Q: The target is an antitoxin from the Bacteroidota/Chlorobiota group: MIAANYSEFRAGLKKYLDHVEEDNETLVIKRKSGKGTVLISLEEYNSIMETLHLLNSRKNADRLYESIEQMKSGKTHKPNPEQLK

The starting minibinder is: SALADALEALVKLIKSLPKLSPEERIKSLEEAKKKVEKAAKDYPNSPQMQKIKKTFVKDVPVIEKIESPSLAFTAIMPAALKALRALLEFAASQ

Predicted structure:
């Protein structure tokens, strides 16, 4: 994660966009208003949305919690990669 | 296990984030950082795990320097989701 103010971002626009896309780096753009902007690549956005979909589905979230509890009790159950779709 | 504890801490952080105060958000983020650091100690020779730990651990101090609570909240969510996704993929490969 990298933080920049608006002036730094404007001066290095191509450099920051290339960095975000190539390294999947999160850029935080600080603004005087205090609201600011977070910039992520399309690849990272799609990955985040898949993970949110997993957590917002009761069925998938229940399977994830079950896998976590089994890992804590010493059983060998792993999270199913299908849960990430 | 420490990996399970890290996964649980990240899920808790993500799910609770909208309901927490700005101070509670930072505290929950620091708890998740500790769990990820502890999990990484179990896999000292895993480049994948060391990268996950390094990335998330580096993100925390950047977030903590954000003075705006709304911008800090907006920054925590992608950091936590990225770490959760990477740990899930790592756990599935073990």
């Amino acid at each position: 994660m990298i933080a920049a103010n608006y002036s730094e971002f404007r001066a290095g626009l191509k450099k920051y966009l290339d960095h975000v896309e190539e390294d999947n780096e999160t850029l935080v753009i600080k603004r005087k208003s205090g609201k600011g902007t977070v910039l992520i690549s399309l690849e990272e956005y799609n990955s985040i949305m898949e993970t949110l979909h997993l957590l917002n589905s009761r069925k998938n979230a229940d399977r994830l919690y079950e896998s976590i509890e089994q890992m804590k009790s010493g059983k060998t159950h792993k999270p199913n990669p299908e849960q990430l779709k | 296990s420490a990996l399970a504890d890290a996964l649980e801490a990240l899920v808790k952080l993500i799910k609770s984030l909208p309901k927490l105060s700005p101070e509670e958000r930072i505290k929950s983020l620091e708890e998740a950082k500790k769990k990820v650091e502890k999990a990484a100690k179990d896999y000292p020779n895993s480049p994948q795990m060391q990268k996950i730990k390094k990335t998330f651990v580096k993100d925390v101090p950047v977030i903590e320097k954000i003075e705006s609570p709304s911008l800090a909240f907006t920054a925590i969510m992608p950091a936590a989701l990225k770490a959760l996704r990477a740990l899930l993929e790592f756990a599935a490969s073990q």

A: All structures and binding effects discussed here are computed; none are measured.

Q: What does mutating the binder's serine 68 to asparagine do?

A: The ranking is essentially unchanged. In this loop, asparagine keeps serine's hydrogen bond to the backbone of target Gly34 but loses the packing against it. Either small polar side chain seems to serve, and the starting design remains the reference.

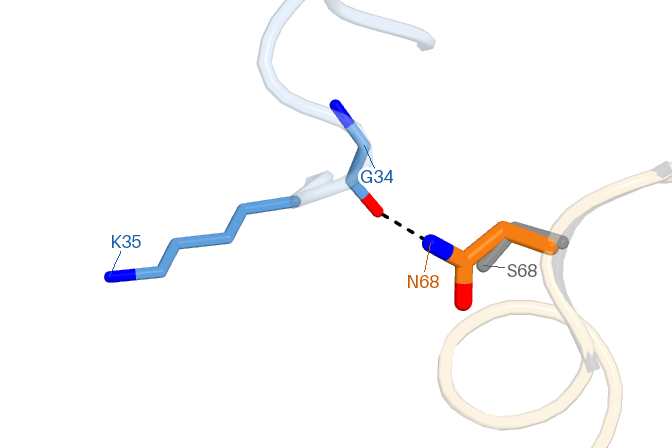
Serine 68 to asparagine near target Gly34 and Lys35, with the old side chain gray, the new one orange and target residues blue. Each close-up shows one of several predicted models, with close polar atoms joined by dashes; a bond that most other predictions lack is treated as absent in the text.

Q: What about lysine 15 to valine with leucine 81 to tyrosine?

A: The predicted effect is neutral, so neither is kept. In helix 1, Val15 gives up lysine's packing and backbone hydrogen bond with target Leu55. In helix 4, Tyr81 covers the same target residues as leucine, Ile48, Thr51 and Leu52, suggesting room for a ring.

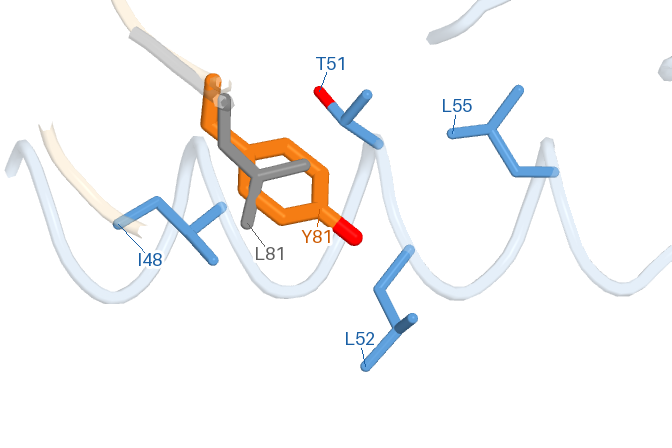
Leucine 81 to tyrosine, with target Ile48, Thr51, Leu52 and Leu55.

Q: And lysine 15 to leucine with leucine 81 to histidine?

A: This pair also ranks level with the reference, which stays. Leu15 packs against target Leu55 without the hydrogen bond. His81 loses target Leu52 but hydrogen-bonds to Thr51 and the Ser47 backbone. These polar gains may offset lost hydrophobic contact, including three other binder residues leaving target Leu55.

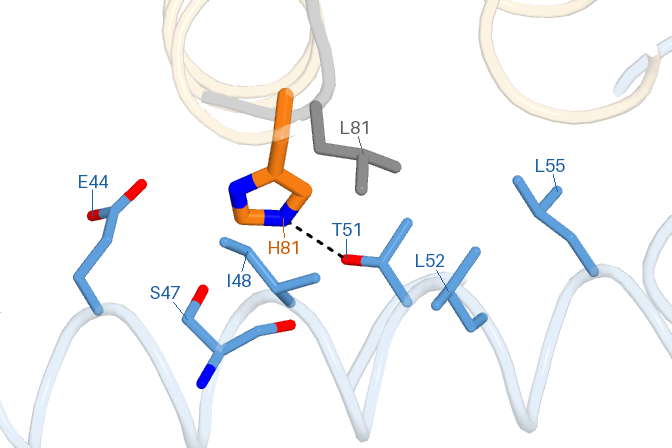
Leucine 81 to histidine, with target Ser47, Ile48, Thr51, Leu52 and neighbors.

Q: How does leucine 71 to tyrosine fare?

A: It ranks lower and is dropped. This helix 4 leucine rests on target Val28, Lys30 and Gly36. Tyrosine leaves Val28 and reaches toward the target's loop, hydrogen-bonding to the backbones of Arg31, Lys35 and Gly36. Those bonds apparently cannot replace a close hydrophobic fit on the strand.

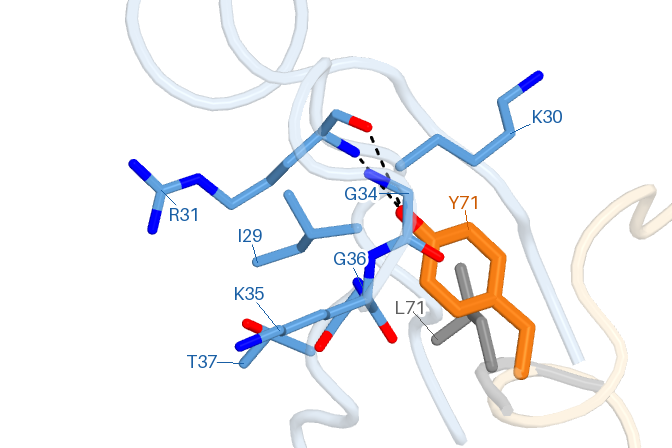
Leucine 71 to tyrosine, with target Lys30, Arg31 and Gly34 through Thr37.

Q: What happens with arginine 85 to glycine?

A: The calculation is indifferent, and the reference stands. Helix 4 loses its salt bridge to target Glu50, while binder Lys82 gains one to target Glu44. The original bridge may be dispensable, or the new one may compensate.

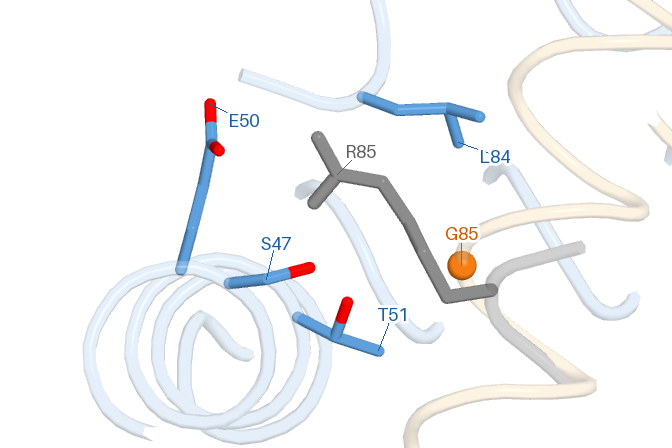
Arginine 85 to glycine, with target Ser47, Glu50, Thr51 and Leu84.

Q: What about alanine 2 to glycine with serine 70 to glutamate?

A: The predicted effect is positive, and this design becomes the reference. Position 2, in helix 1, has no lasting target contact before or after. In helix 4, Ser70 only grazes target Gly34, whereas Glu70 packs against target Lys35 and forms a salt bridge with it. The opposite charges suit each other, but neither mutation can be credited alone.

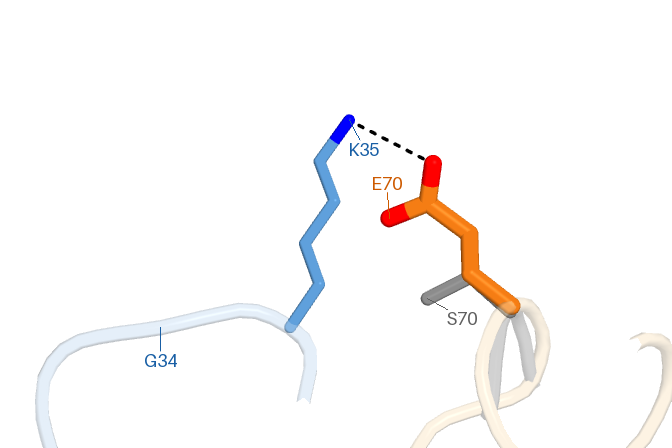
Serine 70 to glutamate, with target Gly34 and Lys35.

Q: How does glutamate 89 to lysine compare with that reference?

A: It ranks about the same and is not kept. This helix 4 glutamate has no steady target contact, and lysine merely brushes target Leu84, so the charge here probably matters little.

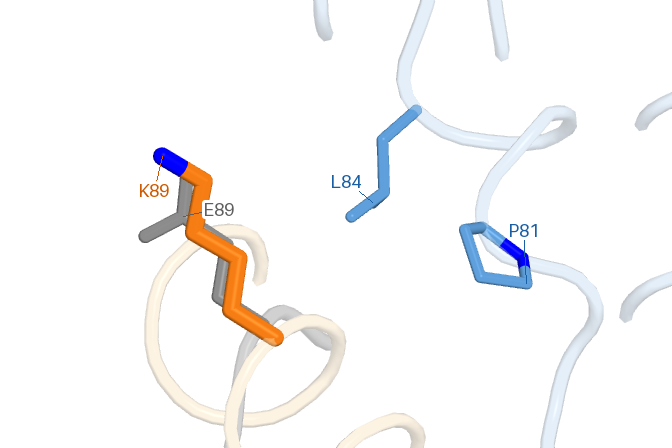
Glutamate 89 to lysine, with target Pro81 and Leu84.

Q: And threonine 74 to isoleucine with leucine 84 to methionine?

A: The calculation strongly disfavors this helix 4 pair, so both are dropped. Ile74 packs on target Val38 as threonine does, but Met84 trades target Leu55 for target Leu84. Binder Ile14 also loses target Leu55, and binder Leu71 shifts from target Lys30 to Val38. Uncovering hydrophobic Leu55 might contribute, but the design with His81 loses these Leu55 contacts without penalty, so the contacts do not fully explain the drop.

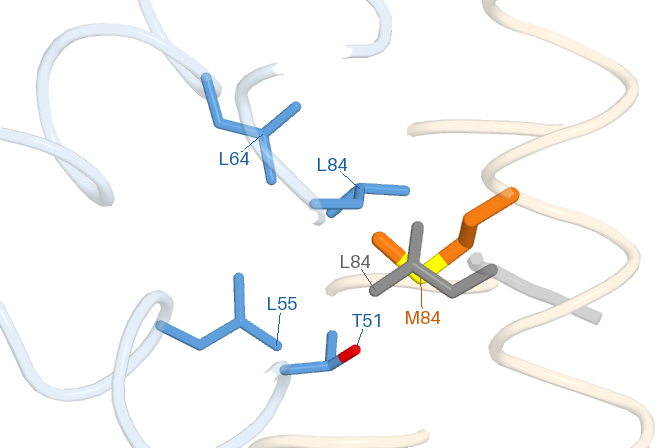
Leucine 84 to methionine, with target Thr51, Leu55, Leu64 and Leu84.

Q: What does serine 68 to asparagine do on the current reference?

A: Again the predicted effect is neutral, and serine stays. Here serine only skims target Lys35, and asparagine skims Gly34 and Lys35, leaving little to choose between them.

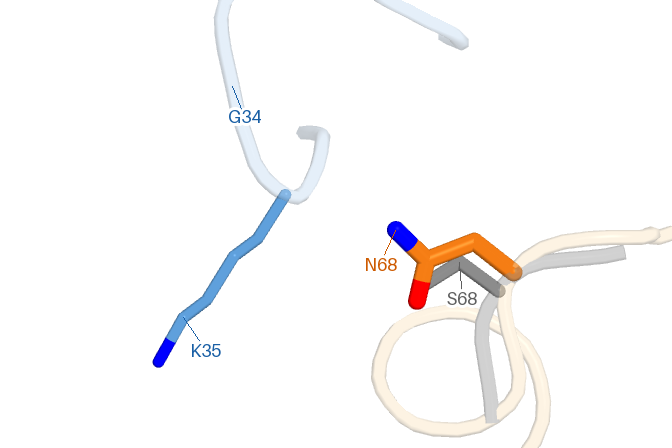
Serine 68 to asparagine, with target Gly34 and Lys35.

Q: What about proline 78 to valine?

A: This design ranks higher and becomes the reference. Proline, within helix 4, hardly reaches target Val38 and Ile48, while valine packs against target Thr26 and Ile48. Its branched hydrophobic side chain probably fills that space better. Valine also supplies the backbone NH that proline lacks, which may steady the helix.

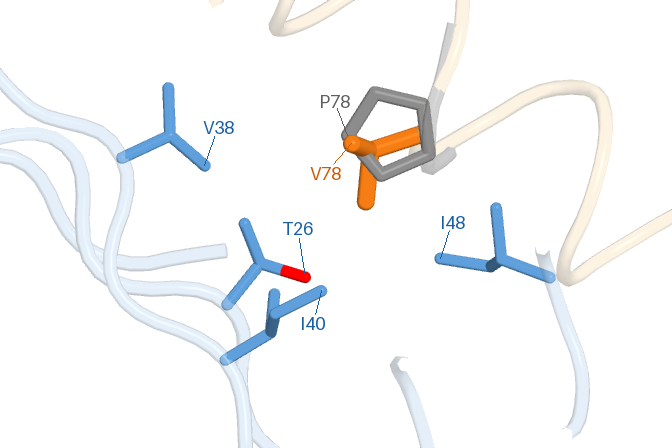
Proline 78 to valine, with target Thr26, Val38, Ile40 and Ile48.

Q: How do aspartate 5 to glutamine and valine 62 to isoleucine fare together?

A: They leave the ranking about where it is and are not carried forward. In helix 1, Gln5 loses aspartate's marginal contact with target Lys72. In helix 3, Ile62 packs on target Met1 just as valine does, so the extra carbon seems to add little.

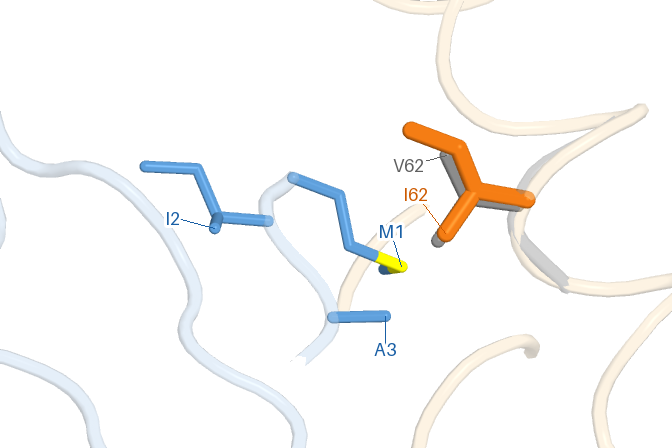
Valine 62 to isoleucine, with target Met1, Ile2 and Ala3.

Q: And glutamate 70 to alanine?

A: The calculation shows no real preference, so glutamate stays. In the current reference, Glu70 packs on target Lys35 without a steady salt bridge. Alanine loses that packing, which therefore seems to contribute little.

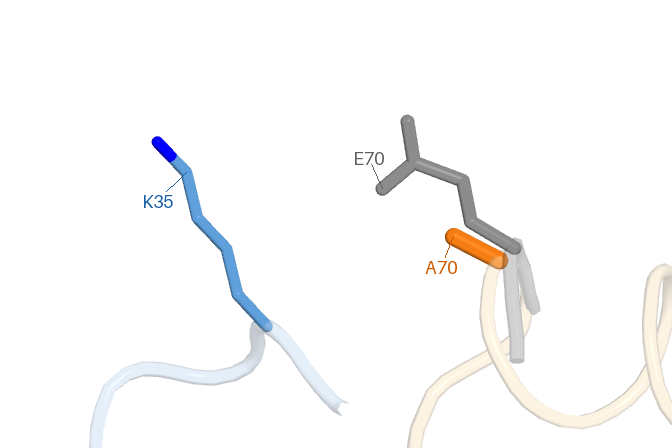
Glutamate 70 to alanine, with target Lys35.

Q: What about glutamate 70 to serine?

A: It too ranks level, leaving the reference intact. Serine makes only glancing contact with target Lys35. Since restoring the original residue has no clear cost, the earlier gain cannot be pinned on glutamate. Binder Gly2 may play a part, though no contact explains how.

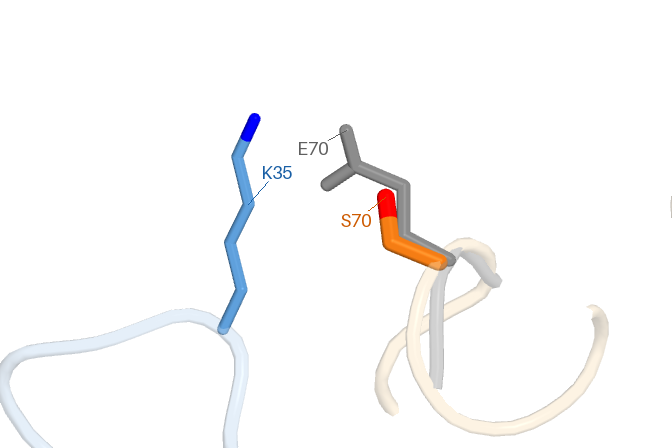
Glutamate 70 to serine, with target Lys35.

Q: What happens with alanine 4 to glycine?

A: The predicted effect is negligible, and alanine is retained. Its methyl group in helix 1 packs against target Met71 and Lys72, which glycine scarcely touches. New hydrogen bonds from binder Ser1 to the backbone of target Met71 may make up the difference.

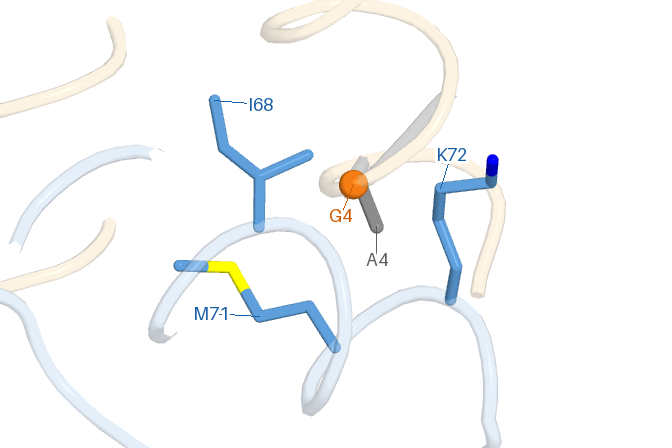
Alanine 4 to glycine, with target Ile68, Met71 and Lys72.

Q: And leucine 7 to isoleucine?

A: The two rank alike, so leucine stays. In helix 1, isoleucine keeps the contact with target Ile68 but loses Met71, while binder Lys15 moves its hydrogen bond from the target's Leu55 backbone to Tyr65. A hydrophobic side chain of the same size appears tolerated.

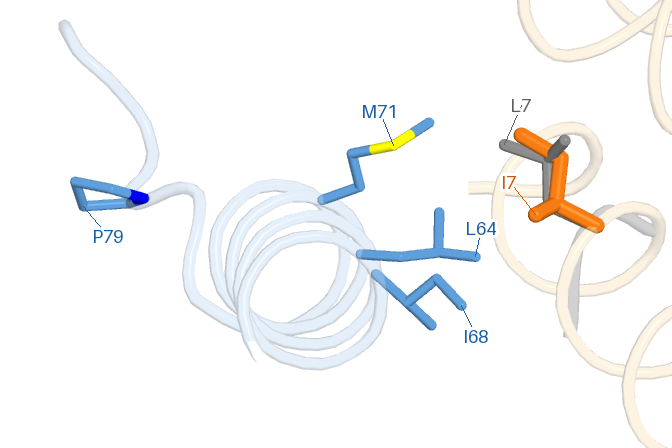
Leucine 7 to isoleucine, with target Leu64, Ile68, Met71 and Pro79.

Q: What about leucine 7 to tryptophan with leucine 71 to valine?

A: The predicted effect is strongly negative, and neither is kept. Trp7 retains target Ile68 but swaps Met71 for Leu64. Binder Ala4 also loses target Met71, and binder Val11 loses target Leu55 and Tyr65, so the bulky ring may displace helix 1. The shorter Val71 keeps target Gly36 but loses Val28, as tyrosine does. Either mutation, or both, could be responsible.

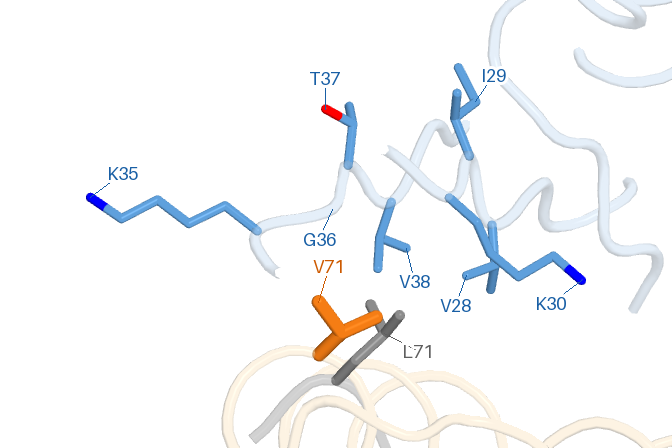
Leucine 71 to valine, with target Val28, Lys30, Gly36, Val38 and neighbors.

Q: Which design is best overall?

A: The one combining alanine 2 to glycine, serine 70 to glutamate and proline 78 to valine ranks far higher than the start, and its interface is confidently predicted: SGLADALEALVKLIKSLPKLSPEERIKSLEEAKKKVEKAAKDYPNSPQMQKIKKTFVKDVPVIEKIESPELAFTAIMVAALKALRALLEFAASQ

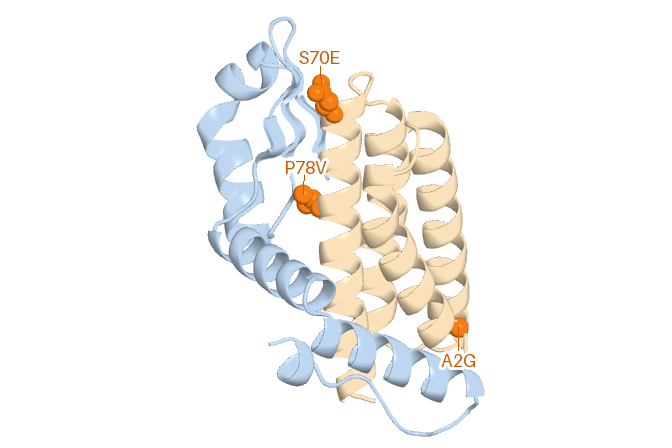
The final complex, with the target pale blue, the binder pale orange and side chains that differ from the start as orange spheres.

Q: What does this target want from a binder?

A: The predictions favor well-fitted hydrophobic side chains. In binder helix 1, Leu3, Ala4 and Leu7 cover target Met71, with Leu7 also on Ile68, while Val11 and Ile14 meet target Leu55. Binder Val62, Ile63 and Ala75 gather around target Met1.

In helix 4, the best-supported choices are valine at 78, against target Thr26 and Ile48, and leucine at 71, against target Val28. Binder Leu81 and Leu84 cover the target helix from Ile48 to Leu55, and position 81 accepts tyrosine or histidine in the pairs tried. Polar residues at the binder's edge, at 15, 68, 70, 85 and 89, look more interchangeable.

The predictions argue against proline at 78 and tyrosine at 71. They also strongly disfavor Ile74 with Met84, and Trp7 with Val71, though only as pairs. Here, adding hydrogen bonds or salt bridges appears less dependable than preserving the hydrophobic fit.